Q: What chemical problem does this site on the DUF4160 domain-containing protein pose for an antibody?

A: Its charges are mixed. Acids (E57, E62, E65) and bases (R58, R66, R68) crowd together on the target's helices, and K42 and D43 sit side by side in a loop. Between them lie greasy patches at L44, V46, L61 and I72. A binder must pair each charge with its opposite while still covering the greasy parts. Every structure and ranking discussed here comes from a prediction model; no assay has tested any of it.

Q: These are the sequences, with residues numbered sequentially along each chain.
Target: MPTIRGFEKKKGFRFFFTSHDRGEEPHIHAEGSGGIMKVLLKDLSVEYSRGLTYSEERKILEIVERNRGFFIEEWRKFFKEK
Starting antibody, the first parent: VH: QVQLQESGPGLVKPSETLSLTCTVSGGSISNGRYNWGWIRQPPGKGLEWIGSIYSSGDTDYNPSLKSRVTISVDTSKNQFSLKMNSMTAADTAVYYCARSQYFRDSETGRLNYISFAYWGQGTLVTVSS VL: QSALTQPPSVSGAPGQRVAISCTGSSANIGGGSAVHWYQQLPRTAPKLLIYGNSNRLSGVPDRFSGSQSGTSASLVITGLQPEDEADYFCQSLGISPPAHVFGTGTKVTVL
Round 1 makes the light-chain mutation I95→R, in CDR-L3. What happens?

A: It ranks far worse, so the parent stays. The parent's I95 lies against target G69, I72 and E73, while the model cannot place R95 reliably. A likely reason is that a charged side chain is a poor substitute for a greasy one beside I72.

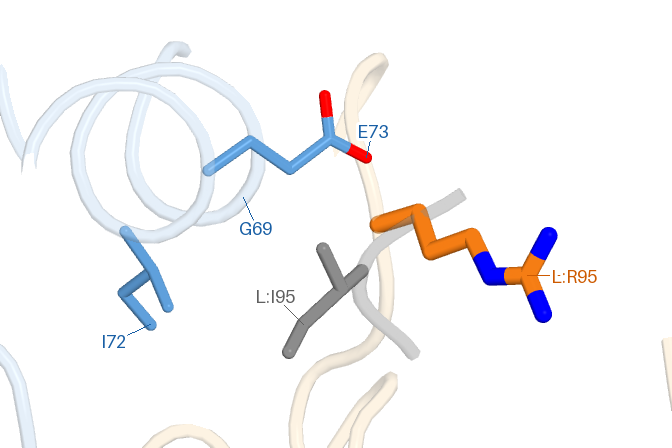
Light-chain I95→R, with the old side chain in gray, the new one in orange and target residues G69, I72 and E73 in blue. The close-ups each come from a single predicted structure, whose polar contacts are dashed; some don't hold up in repeat predictions, and the text doesn't count them.

Q: Round 2 is heavy-chain Y113→D, in CDR-H3.

A: It strongly underperforms the parent in silico and is dropped. Y113 covers target L44; D113 has no dependable placement. The aspartate is smaller and brings a negative charge near target D43 and E65, which may repel it.

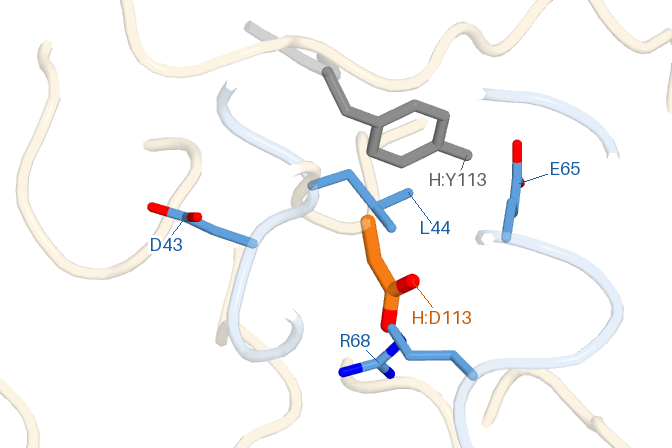
Heavy-chain Y113→D, laid onto the earlier design's pose, near target D43, L44, E65 and R68.

Q: Round 3 turns to CDR-L1 with light-chain A34→N.

A: Predicted affinity decreases sharply, and the parent is kept. A34 pairs backbone to backbone with target K42 and touches D43. The model is unsure where N34 goes. Asparagine is larger and more polar than alanine, so it may simply fit less well here.

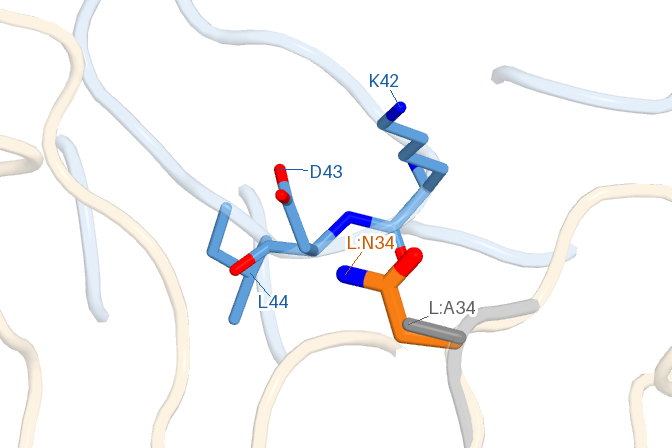
Light-chain A34→N, laid onto the earlier design's pose, near target K42, D43 and L44.

Q: Round 4 returns to heavy-chain position 113, now Y113→R.

A: This one is predicted to be harmless: it ranks level with the parent, which stays. R113 still covers target L44 and adds a salt bridge to E65, but heavy-chain Y102 loses its hydrogen bond to that same E65. The gain and the loss may roughly cancel.

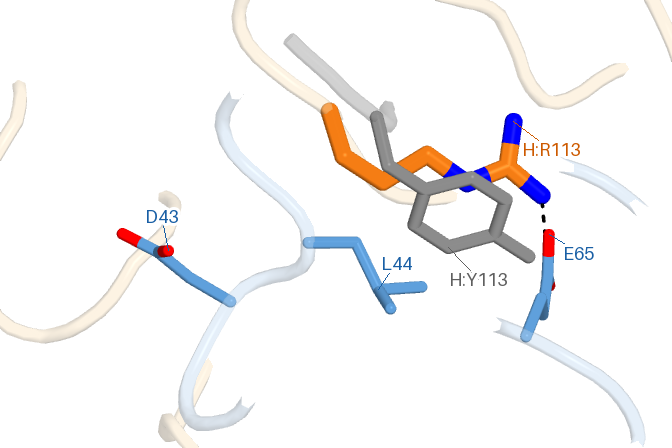
Heavy-chain Y113→R, with target D43, L44 and E65.

Q: Round 5 tries Y113→F at the same heavy-chain position.

A: It ranks worse, though not drastically, and is not carried forward. The tyrosine's contact with target L44 gives way to an uncertain placement. Phenylalanine keeps the ring and loses only the hydroxyl, so an aromatic ring alone seems not to be enough at this position.

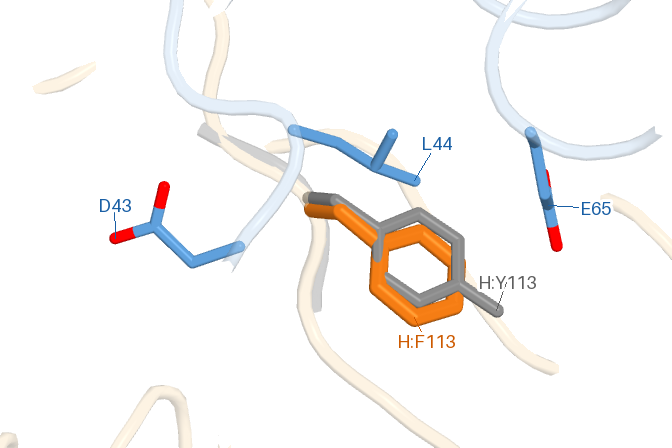
Heavy-chain Y113→F, with target D43, L44 and E65.

Q: Round 6 is light-chain N53→D, in CDR-L2.

A: It is expected to enhance affinity by a large margin, and it becomes the new parent. N53 had only a marginal contact with target K42; D53 forms a salt bridge with it. Opposite charges probably explain much of the gain. Nearby, light-chain A34 now also touches K42, Q68 hydrogen-bonds to it, and the backbone of G32 bonds to R68, while L93 loses its contact with R68.

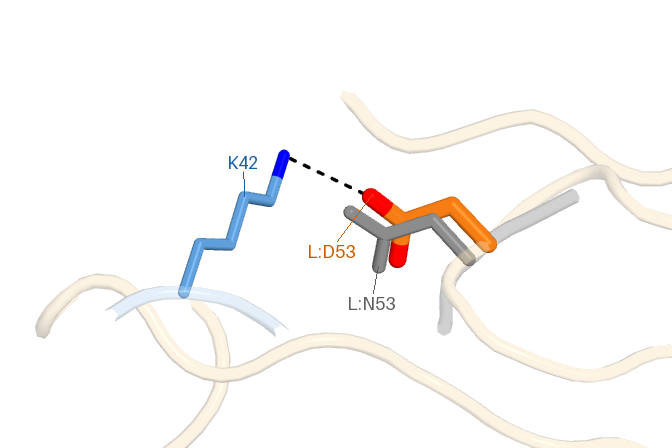
Light-chain N53→D, with target K42.

Q: Round 7, on that new parent, is heavy-chain Y102→K in CDR-H3.

A: It is predicted to be very harmful, so the parent stands. Y102 lies over target R58 and L61 and hydrogen-bonds to E65. K102 has no reliable position in the model. Lysine lacks the aromatic surface and adds a positive charge near R58, either of which could hurt.

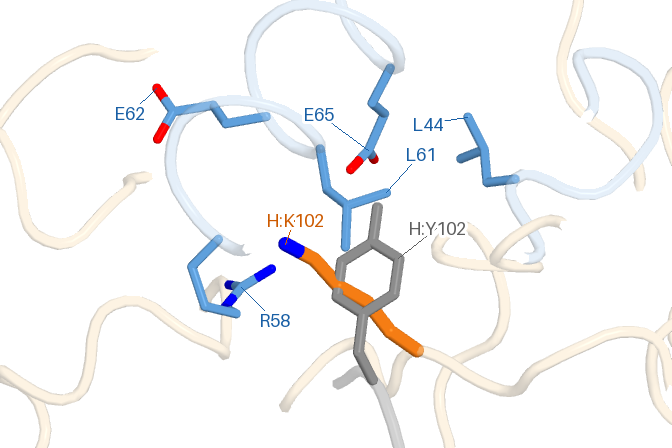
Heavy-chain Y102→K, laid onto the earlier design's pose, near target L44, R58, L61, E62 and E65.

Q: Round 8 is heavy-chain R110→P, also in CDR-H3.

A: It ranks far worse and is rejected. R110 makes a salt bridge with target E47. P110 cannot, and keeps only a slight contact with V46. Losing the positive charge opposite E47 is the likeliest cause.

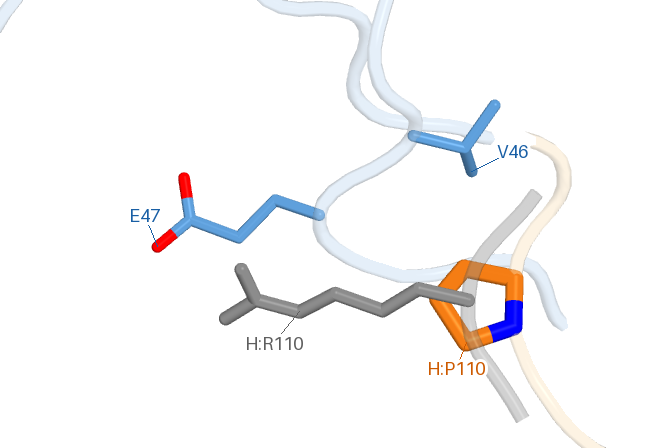
Heavy-chain R110→P, with target V46 and E47.

Q: Round 9 is heavy-chain Y34→E, in CDR-H1.

A: It outperforms the parent in silico, and joins light-chain D53 in a new parent. The contacts do not clearly say why. Y34 made only a faint contact with target R58, and E34 holds no steady contact at all. Around it, heavy-chain R33 now touches R58, and Y102 reaches L44 but gives up its hydrogen bond to E65. A negative charge in the neighborhood of R58 might help, but that is a guess.

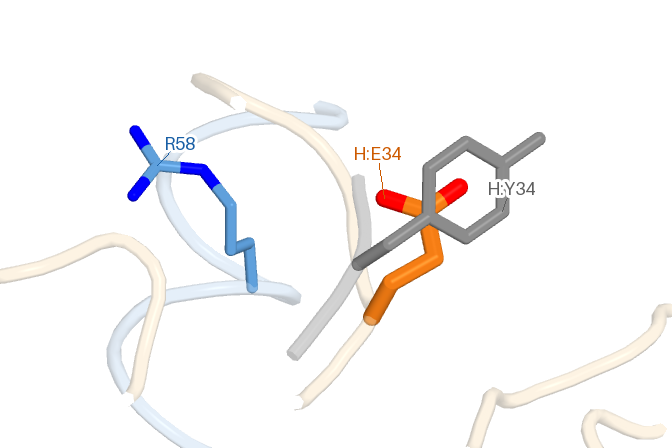
Heavy-chain Y34→E, with target R58.

Q: Round 10 is light-chain L93→Y, in CDR-L3.

A: Predicted affinity drops heavily, and the parent remains. Y93 covers target R68 more fully than L93 did, yet the hydrogen bonds to R68 from light-chain S33 and the backbone of G32 both vanish. The bulkier residue may cost more at R68 than it gains.

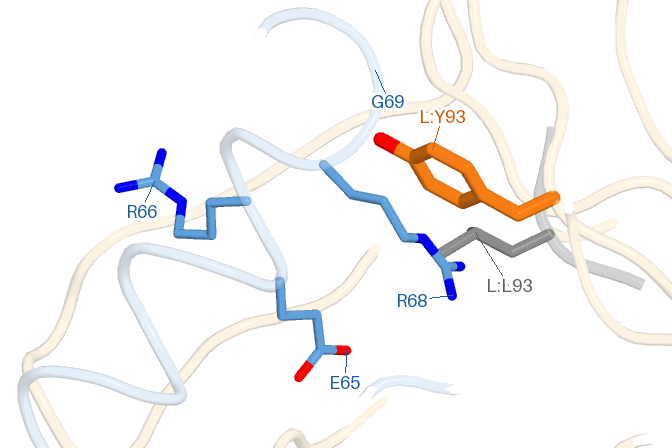
Light-chain L93→Y, with target E65, R66, R68 and G69.

Q: Round 11 is heavy-chain L111→Y, in CDR-H3.

A: It underperforms badly in silico and is discarded, although its contacts look richer. The backbone pairing with target V46 survives, as does the side chain's contact there, and Y111 adds contacts with E57 and L61 plus a hydrogen bond to E57. Nothing in this list explains the fall.

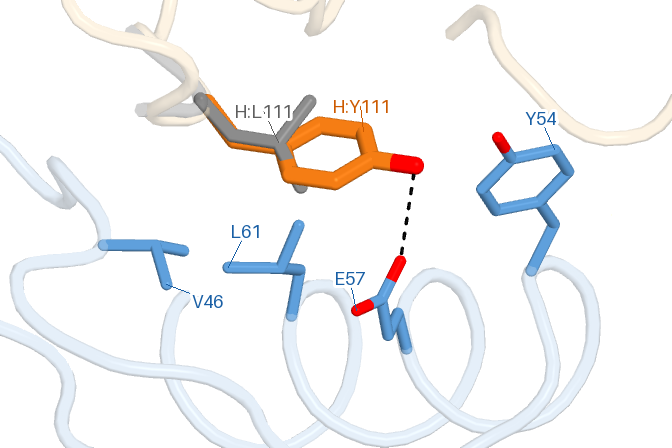
Heavy-chain L111→Y, with target V46, Y54, E57 and L61.

Q: Round 12 is heavy-chain Y54→H, in CDR-H2.

A: It is expected to reduce affinity greatly, so the parent is unchanged. Heavy-chain Y54 spreads over target E62, E65 and R66, whereas H54 cannot be placed with confidence. Histidine's smaller ring probably covers this charged patch less well.

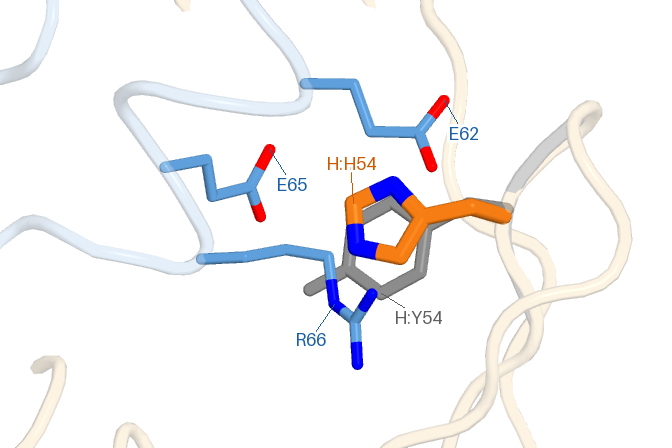
Heavy-chain Y54→H, laid onto the earlier design's pose, near target E62, E65 and R66.

Q: Round 13 is heavy-chain R33→L, in CDR-H1.

A: The ranking hardly moves, and the parent is retained. L33 keeps the contacts with target Y54 and R58 but loses the salt bridge to E57. Light-chain L93 regains contact with R68. The shared contacts may matter more here than the charge pair.

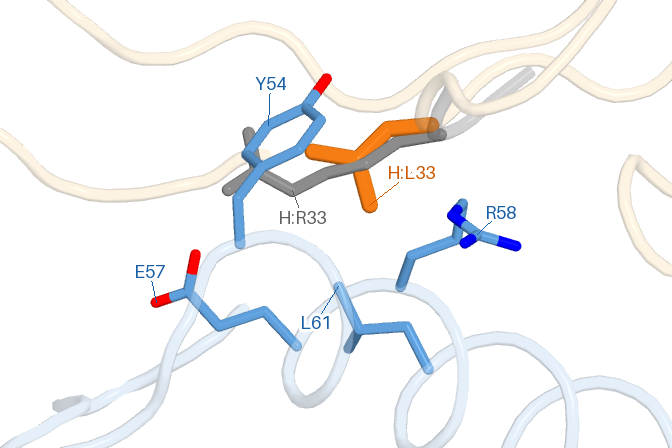
Heavy-chain R33→L, with target Y54, E57, R58 and L61.

Q: Round 14 revisits CDR-L2 with light-chain D53→W.

A: It ranks far worse, and D53 stays in the parent. The salt bridge to target K42 disappears, and the model finds no settled place for W53. A large, neutral ring cannot replace the negative charge facing that lysine.

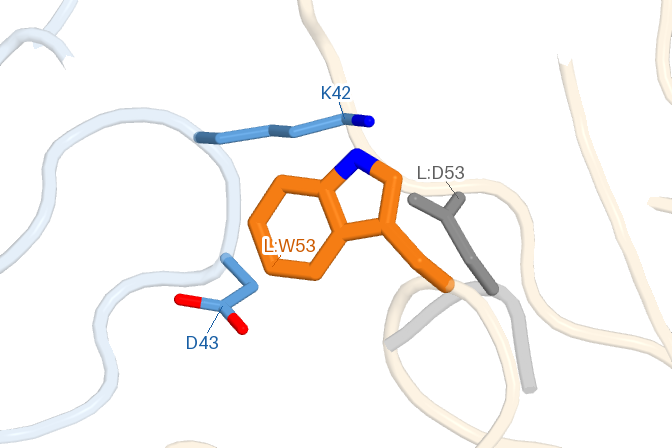
Light-chain D53→W, laid onto the earlier design's pose, near target K42 and D43.

Q: Round 15 is heavy-chain D58→S, in CDR-H2.

A: It is a predicted tie, so the parent holds. D58 forms a salt bridge with target R66 but also sits near E62, which carries the same charge. S58 keeps a hydrogen bond to R66. Losing the attraction and the repulsion together may balance out.

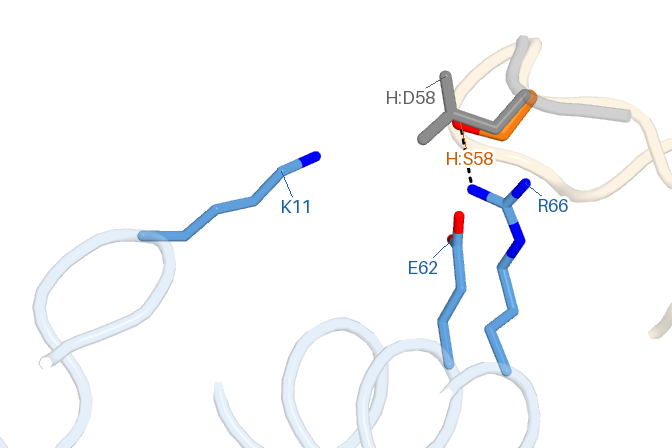
Heavy-chain D58→S, with target K11, E62 and R66.

Q: Round 16 is heavy-chain S56→H, in CDR-H2.

A: It is predicted to be severely harmful and goes no further. S56 hydrogen-bonds to target E62; H56 keeps that bond, adds one to K11 and covers E62. Heavy-chain S55 and Y102 also gain hydrogen bonds, to E62 and E65, while Y102 leaves L44. These contacts alone do not account for so large a loss, though histidine's extra bulk may be unwelcome.

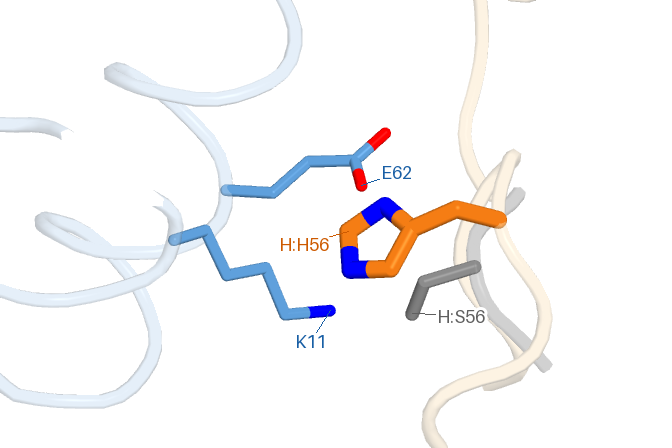
Heavy-chain S56→H, with target K11 and E62.

Q: Round 17 tries D58→T at heavy-chain position 58.

A: Predicted affinity is essentially unchanged, and the parent keeps D58. T58 still touches target R66 and now hydrogen-bonds to E62, but the salt bridge to R66 is gone, as is the backbone hydrogen bond from heavy-chain T59. As with serine, a small neutral residue seems tolerable.

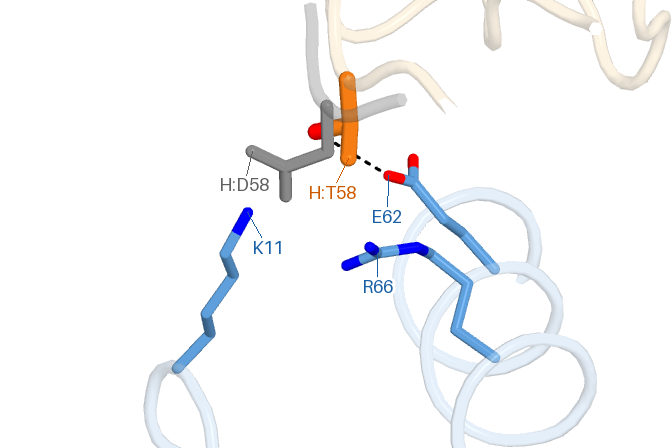
Heavy-chain D58→T, with target K11, E62 and R66.

Q: Round 18 is light-chain D53→N, restoring the starting residue in the current parent.

A: It ranks far worse, so D53 remains. N53 has no lasting contact with the target, and with the salt bridge to K42 go the K42 contacts of light-chain A34 and Q68. Asparagine is nearly the same size as aspartate, so the charge itself looks decisive.

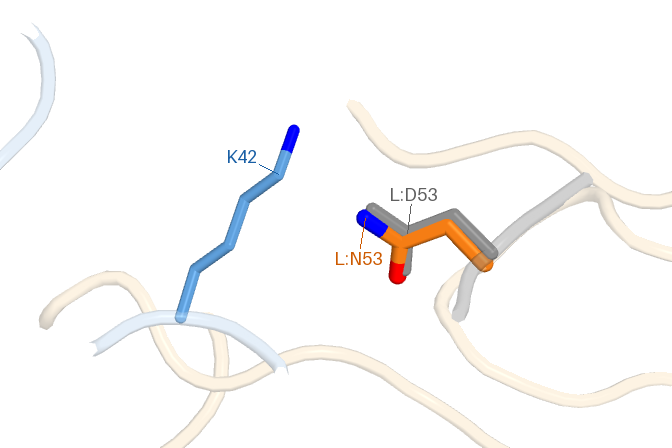
Light-chain D53→N, with target K42.

Q: Which design stands at the end?

A: The parent from round 9, carrying light-chain N53→D and heavy-chain Y34→E. It ranks far better than the starting antibody, though the model is only moderately confident in its interface.
Final antibody: VH: QVQLQESGPGLVKPSETLSLTCTVSGGSISNGRENWGWIRQPPGKGLEWIGSIYSSGDTDYNPSLKSRVTISVDTSKNQFSLKMNSMTAADTAVYYCARSQYFRDSETGRLNYISFAYWGQGTLVTVSS VL: QSALTQPPSVSGAPGQRVAISCTGSSANIGGGSAVHWYQQLPRTAPKLLIYGDSNRLSGVPDRFSGSQSGTSASLVITGLQPEDEADYFCQSLGISPPAHVFGTGTKVTVL

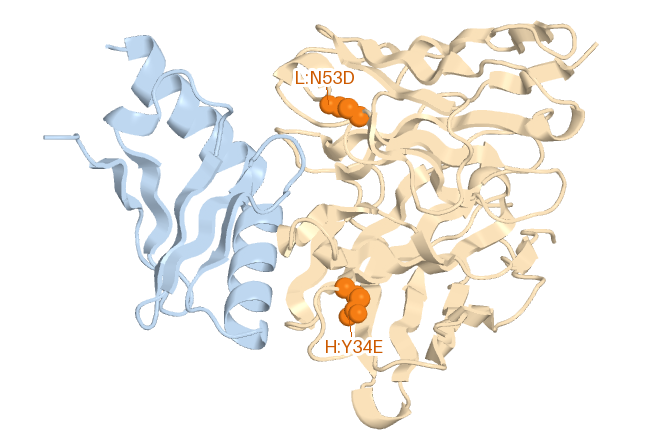
The whole final complex, with the target in pale blue, the antibody in pale orange and the side chains that differ from the start as orange spheres.

Q: So what does this target want from a binder?

A: The predictions favor matched charges at particular points. Target K42 wants an acid, light-chain D53; neither asparagine nor tryptophan serves. Target E47 wants a base, and heavy-chain R110 supplies it.

They also favor keeping heavy-chain Y54 and Y102 as broad aromatic residues over the helices, and light-chain I95 as a greasy one near G69 and I72. At heavy-chain 113, tyrosine or arginine suits the surroundings of L44, while phenylalanine is worse and aspartate much worse. Light-chain A34 and L93 and heavy-chain S56 and L111 are best left alone: each was changed only once, to something larger, and each change ranked far worse.

There is freedom too. Heavy-chain R33 can become leucine, and D58 serine or threonine, at little predicted cost. Heavy-chain E34 is favored over tyrosine, for reasons the contacts leave open.

Above all, avoid judging a mutation by counting its new contacts. Heavy-chain Y111 and H56 both gained some, and both are predicted to bind far less well.